Client: The target is the flagellar export protein FliJ from Hyphomicrobiales.

Target sequence: MTTDKTNFARLMRLQRVIKSMRERDHADAKNRVASAEKSLEDLSRMINEESAVASLFPDLLARHFEKMMAEKHIAARQEQEAADDLVREKKKLETIEGRHTAQKAQEAREAEAKSHSEAIDQRYVRPVSASSKIGGIR

Starting minibinder: MTLDELRERVEEVGEELEKYKDDPEAQKEIMKNLYHEVKNNPDGKGKENAEGLKAVYEDLEWETDDPDLKSMYERMVEILEKLMEE

Modelled complex:
Amino acid sequence: MTTDKTNFARLMRLQRVIKSMRERDHADAKNRVASAEKSLEDLSRMINEESAVASLFPDLLARHFEKMMAEKHIAARQEQEAADDLVREKKKLETIEGRHTAQKAQEAREAEAKSHSEAIDQRYVRPVSASSKIGGIR
Amino acid sequence: MTLDELRERVEEVGEELEKYKDDPEAQKEIMKNLYHEVKNNPDGKGKENAEGLKAVYEDLEWETDDPDLKSMYERMVEILEKLMEE
Repeated sequence: MTTDKTNFARLMRLQRVIKSMRERDHADAKNRVASAEKSLEDLSRMINEESAVASLFPDLLARHFEKMMAEKHIAARQEQEAADDLVREKKKLETIEGRHTAQKAQEAREAEAKSHSEAIDQRYVRPVSASSKIGGIR
Repeated sequence: MTLDELRERVEEVGEELEKYKDDPEAQKEIMKNLYHEVKNNPDGKGKENAEGLKAVYEDLEWETDDPDLKSMYERMVEILEKLMEE
């Protein structure tokens, strides 16, 4: 596991692309479920309206209905898998972002400590009139 | 192409790239063929597929500790970046 500052920025950009790919795959899977549902609705309506096709070819309609049900089932499973993959990818990105934020916070604390140390050194080189009075009392 | 399909193709192509590990021009041609396969995919998502393909190689480069594989994956990313600019 690499924790240097440059690697976190590159890693975050890469993981955002991967997350975007998972989002697209999940959206596509949802669209396939919706499409299968629409097909089943259309087929059910054709049966309920007692169309000529339904009267002449009942076995064909039954096979088509079964095929669409199977496609819906497969699409629904693919959607669940894509959703689980996306959750995993989101958690991975959140962890990386958290480590990046912690690194930036640590760097800020170190920079503040360095600036404070430099300010103390400058007080030692100043004329002693005001500082001497404060230091003499303490 | 799904991200998992892209990963599978990269793994298959990786076996071919290893076969030609001492032939960079052959490897470049292999990568050009793979790029056009994903770019011209009938799914109509060629741009996204190409970006995903590049991301898969970047991920492999990041994850491997083998310096030879790491160098090879970096070169594959560079080839893909050049193809994507055309």

Consultant: All structures and binding effects here come from prediction, so they are plausible estimates rather than measurements.

Client: What does E48D+N49Q+E58L do to the binder?

Consultant: It gives a large predicted loss against the start. All three swaps lie in helix 3, where E48 grazes target M21 and R24, N49 grazes target R24, and E58 rests against target L14. The variant has no reliable pose, and no single swap can be blamed.

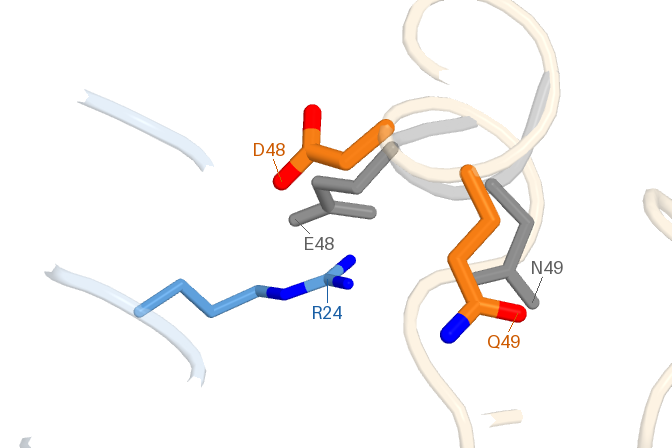
E48D and N49Q overlaid on the earlier pose near target R24, with old side chains gray, new ones orange and target residues blue. Only one of the repeated predictions is pictured each time, with dashes for its possible hydrogen bonds; the text goes by what most predictions agree on, which may be fewer bonds.

Client: What about R7E+G52V+E58W?

Consultant: Computed binding drops sharply. R7E, in helix 1, removes a positive charge beside target R22, which sounds helpful. However, the other swaps add bulk where helix 3 meets target M21 and L14. Crowding is possible, but there is no dependable pose to show it.

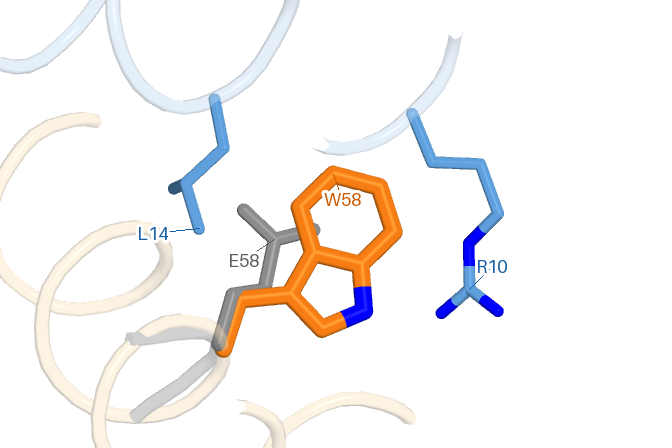
E58W overlaid on the earlier pose, with target R10 and L14.

Client: And M1I+K45N+A55K?

Consultant: This variant underperforms badly in silico, and its placement is uncertain. Binder M1, in the opening loop, has a backbone hydrogen bond to target R24, which isoleucine could in principle keep. In helix 3, though, K45N removes the charge that pairs with target D28, and A55K puts a charge beside the target's hydrophobic L14, V17 and I18.

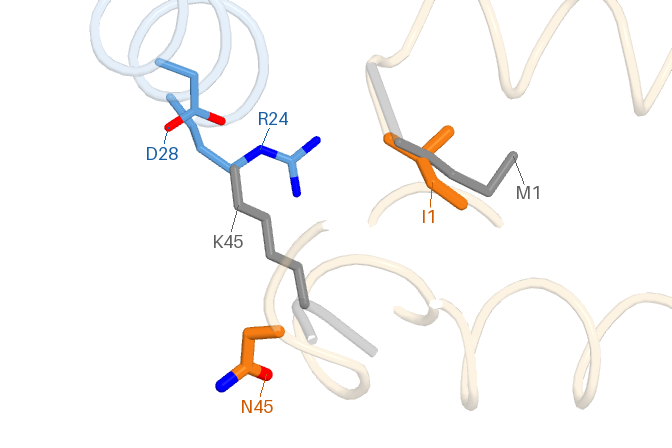
K45N and M1I on the earlier pose, with target R24 and D28.

Client: How does D4V+A55Q fare?

Consultant: It is another large predicted loss, with no trustworthy pose. Valine cannot keep binder D4's salt bridge from helix 1 to target R22, and glutamine may be too large or polar for the patch facing binder A55.

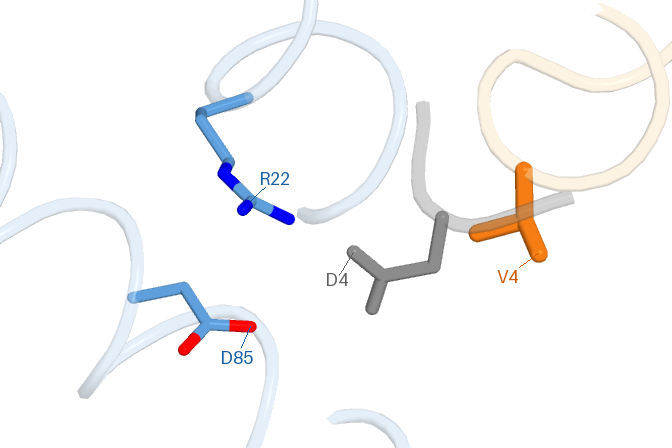
D4V on the earlier pose, with target R22 and D85.

Client: What does L3F do alone?

Consultant: Computed binding falls steeply. Binder L3, in helix 1, lies against target R22 and makes a backbone hydrogen bond to target D25. Phenylalanine is also hydrophobic, yet no convincing complex forms, suggesting that this spot needs leucine's smaller, more flexible shape.

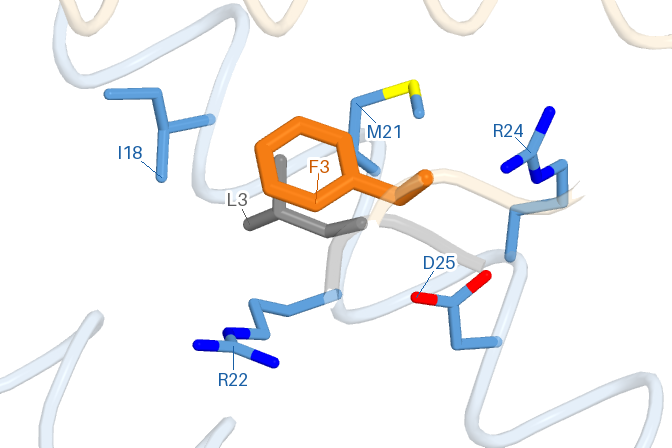
L3F on the earlier pose, with target I18, M21, R22, R24 and D25.

Client: And K45R?

Consultant: It outperforms the start in silico and becomes the running best. Arginine keeps the salt bridge to target D28 and now also leans on target R24, despite their like charges. Its broad, flat end probably offers more packing surface than lysine's. Binder L3 also gains contact with target M21.

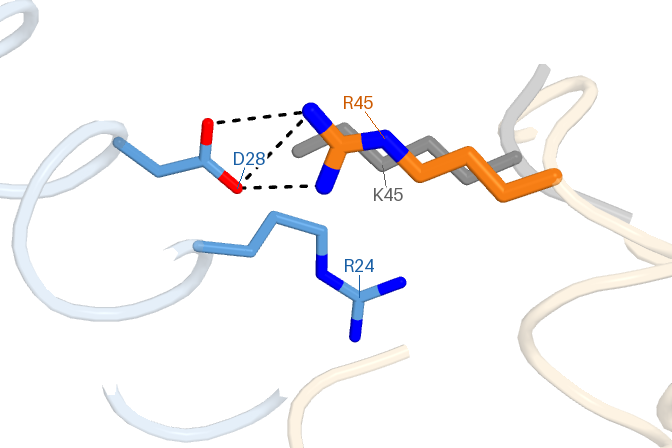
K45R with target R24 and D28.

Client: What comes of R45G+G52S+E63N?

Consultant: A large predicted loss against the running best. These helix 3 swaps remove the charges behind two salt bridges, binder R45 to target D28 and binder E63 to target K92. Glycine may also loosen the helix, though no reliable pose is available to check.

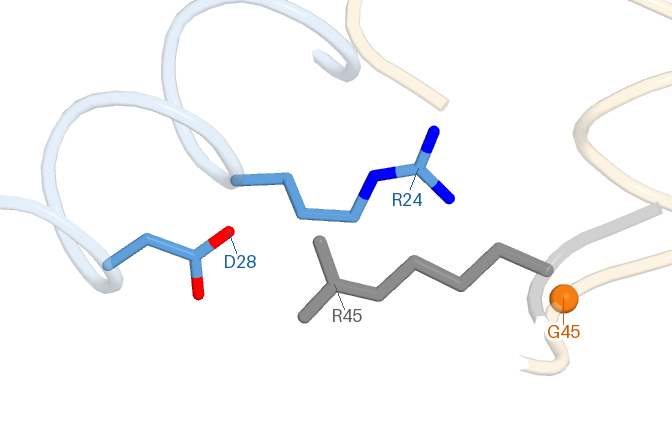
R45G with target R24 and D28.

Client: How about L3Y+R45Y?

Consultant: Computed binding goes far down, and the docking is unresolved. Tyrosine cannot replace binder R45's salt bridge to target D28. At binder position 3, a ring may fit poorly against target M21 and R22, echoing L3F.

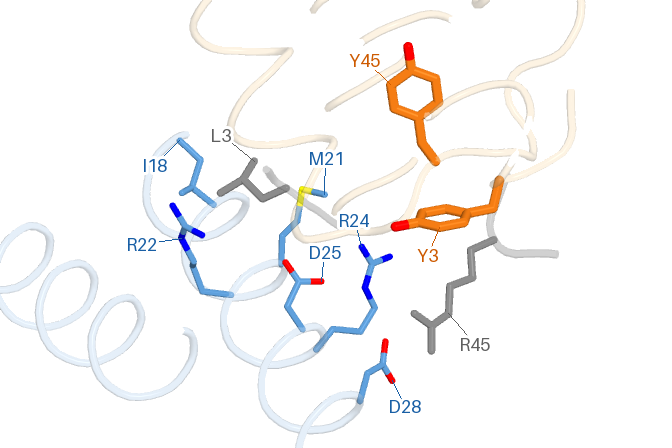
L3Y and R45Y on the earlier pose, with target I18, M21, R22, R24, D25 and D28.

Client: And D4T+G52F+E61W?

Consultant: It underperforms in silico. Binder G52 only brushes target M21, whereas F52 settles against target V17, M21 and R24, so a large residue can fit here. Binder N49 and W62 also gain contacts with target R24 and N7, respectively. But D4T and E61W give up salt bridges to target R22 and R10, which may outweigh those additions.

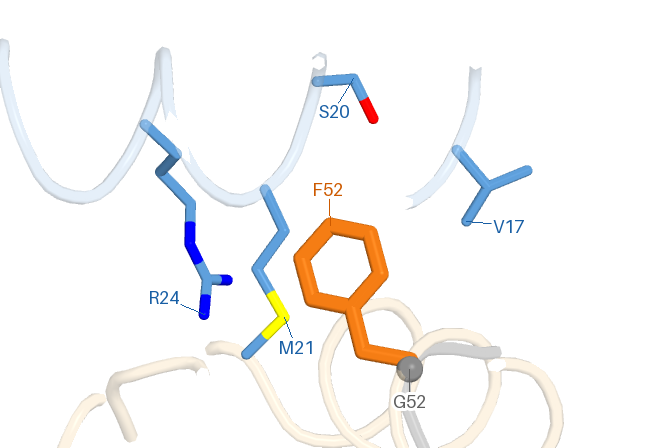
G52F with target V17, S20, M21 and R24.

Client: What happens with G52I+A55D+I79F?

Consultant: The predicted loss is large, with no clear binding position. A55D places a carboxylate by target L14, V17 and I18, where shedding water would be costly. That is only one suspect: G52I adds bulk near target M21, and I79F alters a helix 4 residue with no lasting target contact.

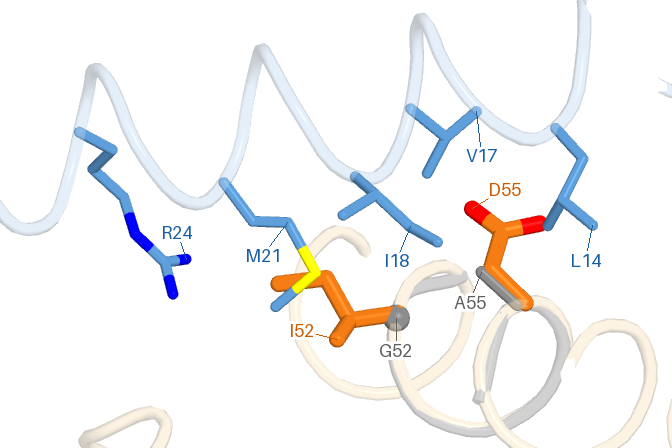
A55D and G52I on the earlier pose, with target L14, V17, I18, M21 and R24.

Client: What about T2G+R45F+A55W?

Consultant: Computed binding plunges, leaving no credible pose. The swaps remove the loop threonine that touches target D25, drop the charge facing target D28, and put a very large ring at binder position 55. Any of them could contribute.

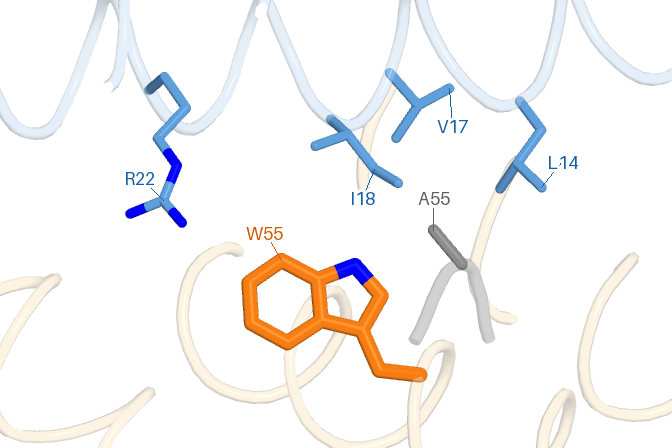
A55W on the earlier pose, with target L14, V17, I18 and R22.

Client: And L3K+D59N?

Consultant: This one falls far behind in silico and cannot be placed reliably. L3K replaces hydrophobic packing against target M21 and R22 with a charge that R22 may repel. D59N neutralizes a helix 3 residue that hydrogen-bonds to target Q15 and touches target I18.

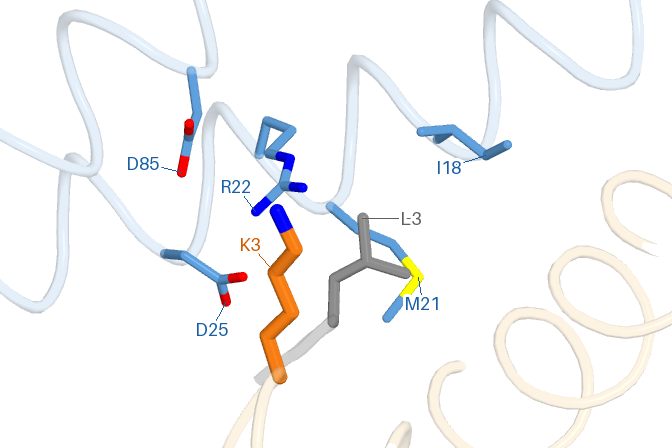
L3K on the earlier pose, with target I18, M21, R22, D25 and D85.

Client: What does E48D do by itself?

Consultant: Computed binding goes down. Both glutamate and aspartate form a salt bridge to target R24, so the contacts do not explain the loss. The longer side chain may simply reach with less strain.

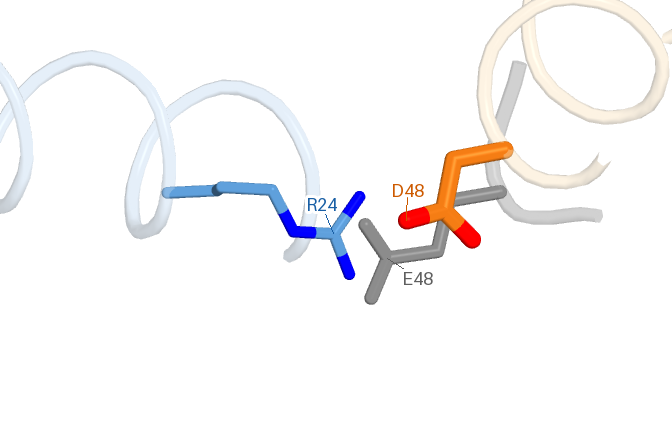
E48D with target R24.

Client: How does T2S+D4N+D59E fare?

Consultant: It brings a predicted gain and becomes the running best. Binder N4 trades the salt bridge with target R22 for a hydrogen bond, shedding a like charge near target D85. Binder E59 exchanges contacts with target Q15 and I18 for a salt bridge to target K92, although it approaches the target's negative E89. Binder S2 only skims target D25. Better charge pairing may be responsible, but no swap is isolated.

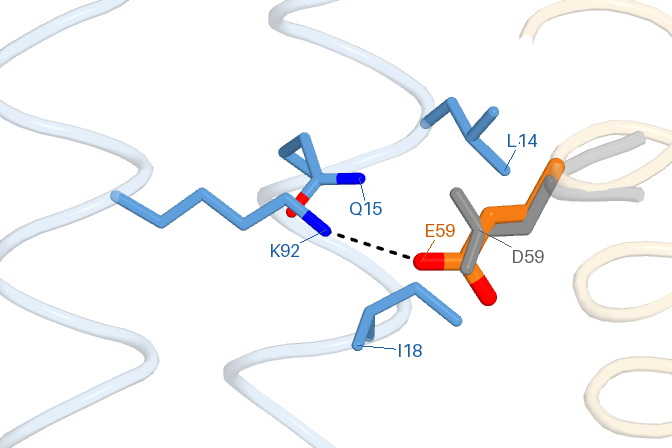
D59E with target L14, Q15, I18 and K92.

Client: And S2T+E48L+E61Q?

Consultant: It underperforms by a wide margin in silico. Binder E48's packing and salt bridge with target R24 vanish, and the binder adopts a different pose, with L48 against the target's R45, M46 and E49. Binder T2 and Q61 make no consistent contact. E48 may therefore help hold the original alignment.

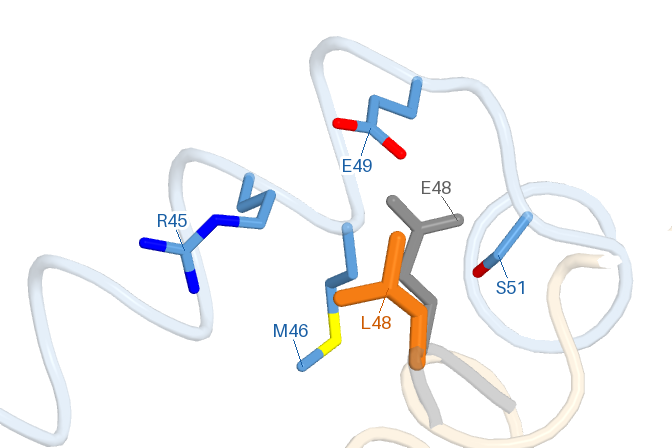
E48L with the old binder overlaid on the new pose, beside target R45, M46, E49 and S51.

Client: What about R7I+E61M?

Consultant: That is a large predicted loss, with no settled pose. The contacts offer little explanation, since binder R7 sits by the like-charged target R22 and binder E61 has no stable partner in the running best. These charges might instead support the binder's own fold.

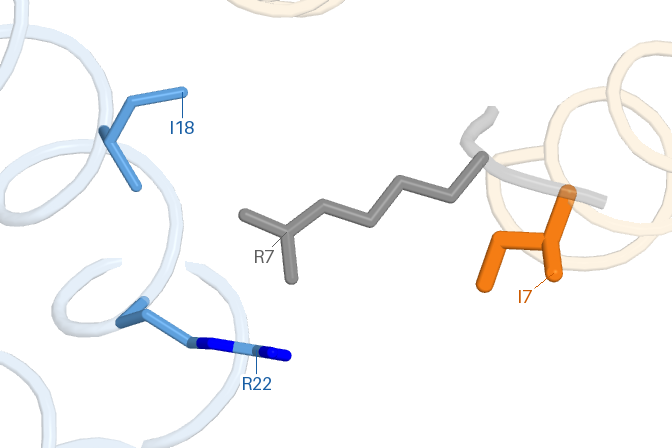
R7I on the earlier pose, with target I18 and R22.

Client: What happens with N4D+R45K?

Consultant: Computed binding declines as both starting residues return. Binder D4 regains its salt bridge to target R22, along with the like charge near target D85. Binder K45 still pairs with target D28 but no longer rests on target R24, which gains a hydrogen bond from binder N49. The loss fits the earlier K45R result, leaving N4D's share unclear.

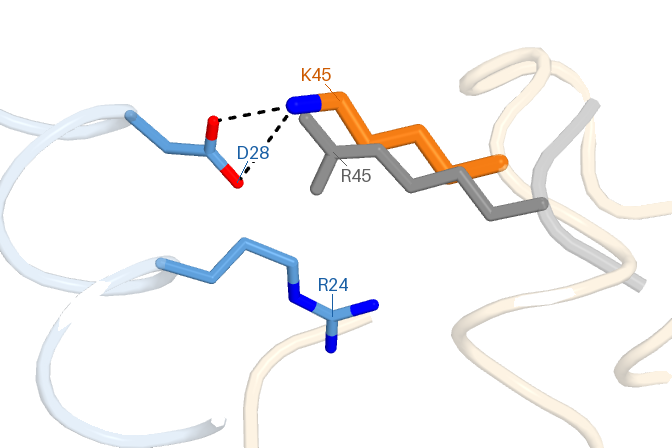
R45K with target R24 and D28.

Client: And S2T+L6I?

Consultant: Computed binding goes up, making this the running best. Binder T2 restores packing against target D25, while I6, in helix 1, contacts target M21 as leucine does. Hydrogen bonds appear from binder N49 to target R24 and from binder E59 to target Q15. A subtle adjustment of fit is plausible, though neither swap alone can take the credit.

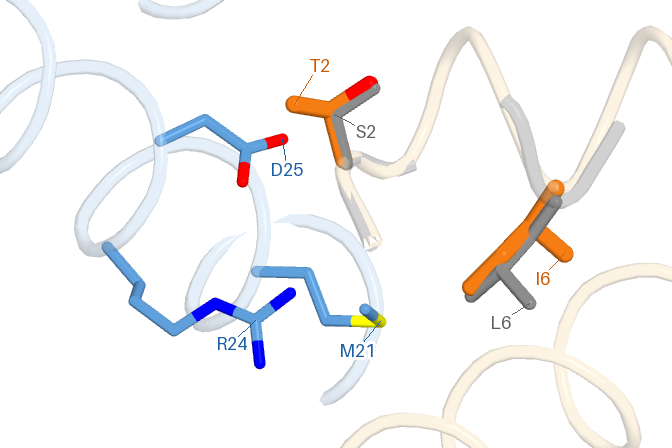
S2T and L6I with target M21, R24 and D25.

Client: Which design is best overall?

Consultant: That last variant, which far outperforms the start in silico. It carries D4N+L6I+K45R+D59E, with position 2 back at threonine.

Final sequence: MTLNEIRERVEEVGEELEKYKDDPEAQKEIMKNLYHEVKNNPDGRGKENAEGLKAVYEELEWETDDPDLKSMYERMVEILEKLMEE

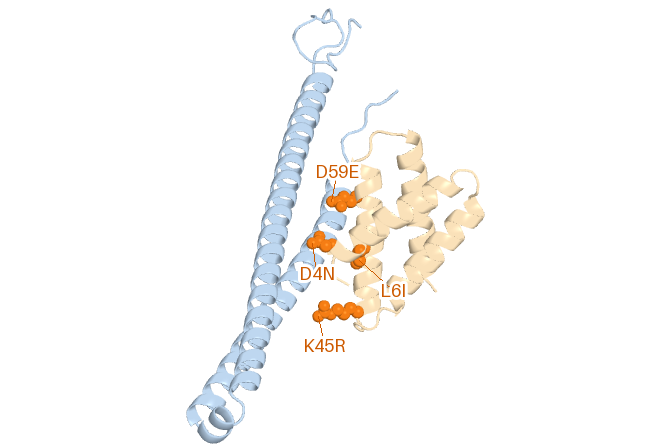
The whole final complex, with the target pale blue, the binder pale orange and side chains that differ from the start as orange spheres.

Client: What does this target want from a binder?

Consultant: The predictions favor compact hydrophobic residues at the center: binder L3 and I6 against target M21, and binder A55 against target V17 and I18. Binder E58 and W62 extend the packing to target L14 and L11.

Around that center, they favor long charged side chains: binder R45 for target D28, E48 for target R24, E61 for target R10, and E59 and E63 for target K92. Neutral binder N4 appears to suit the spot near target R22 and D85.

Single swaps give the clearest advice for the binder: leucine over phenylalanine at 3, arginine over lysine at 45, and glutamate over aspartate at 48. More tentatively, from combined swaps, the predictions favor keeping R7, avoiding bulky or charged residues at 55, and not trading the outer salt bridges for extra hydrophobic contact.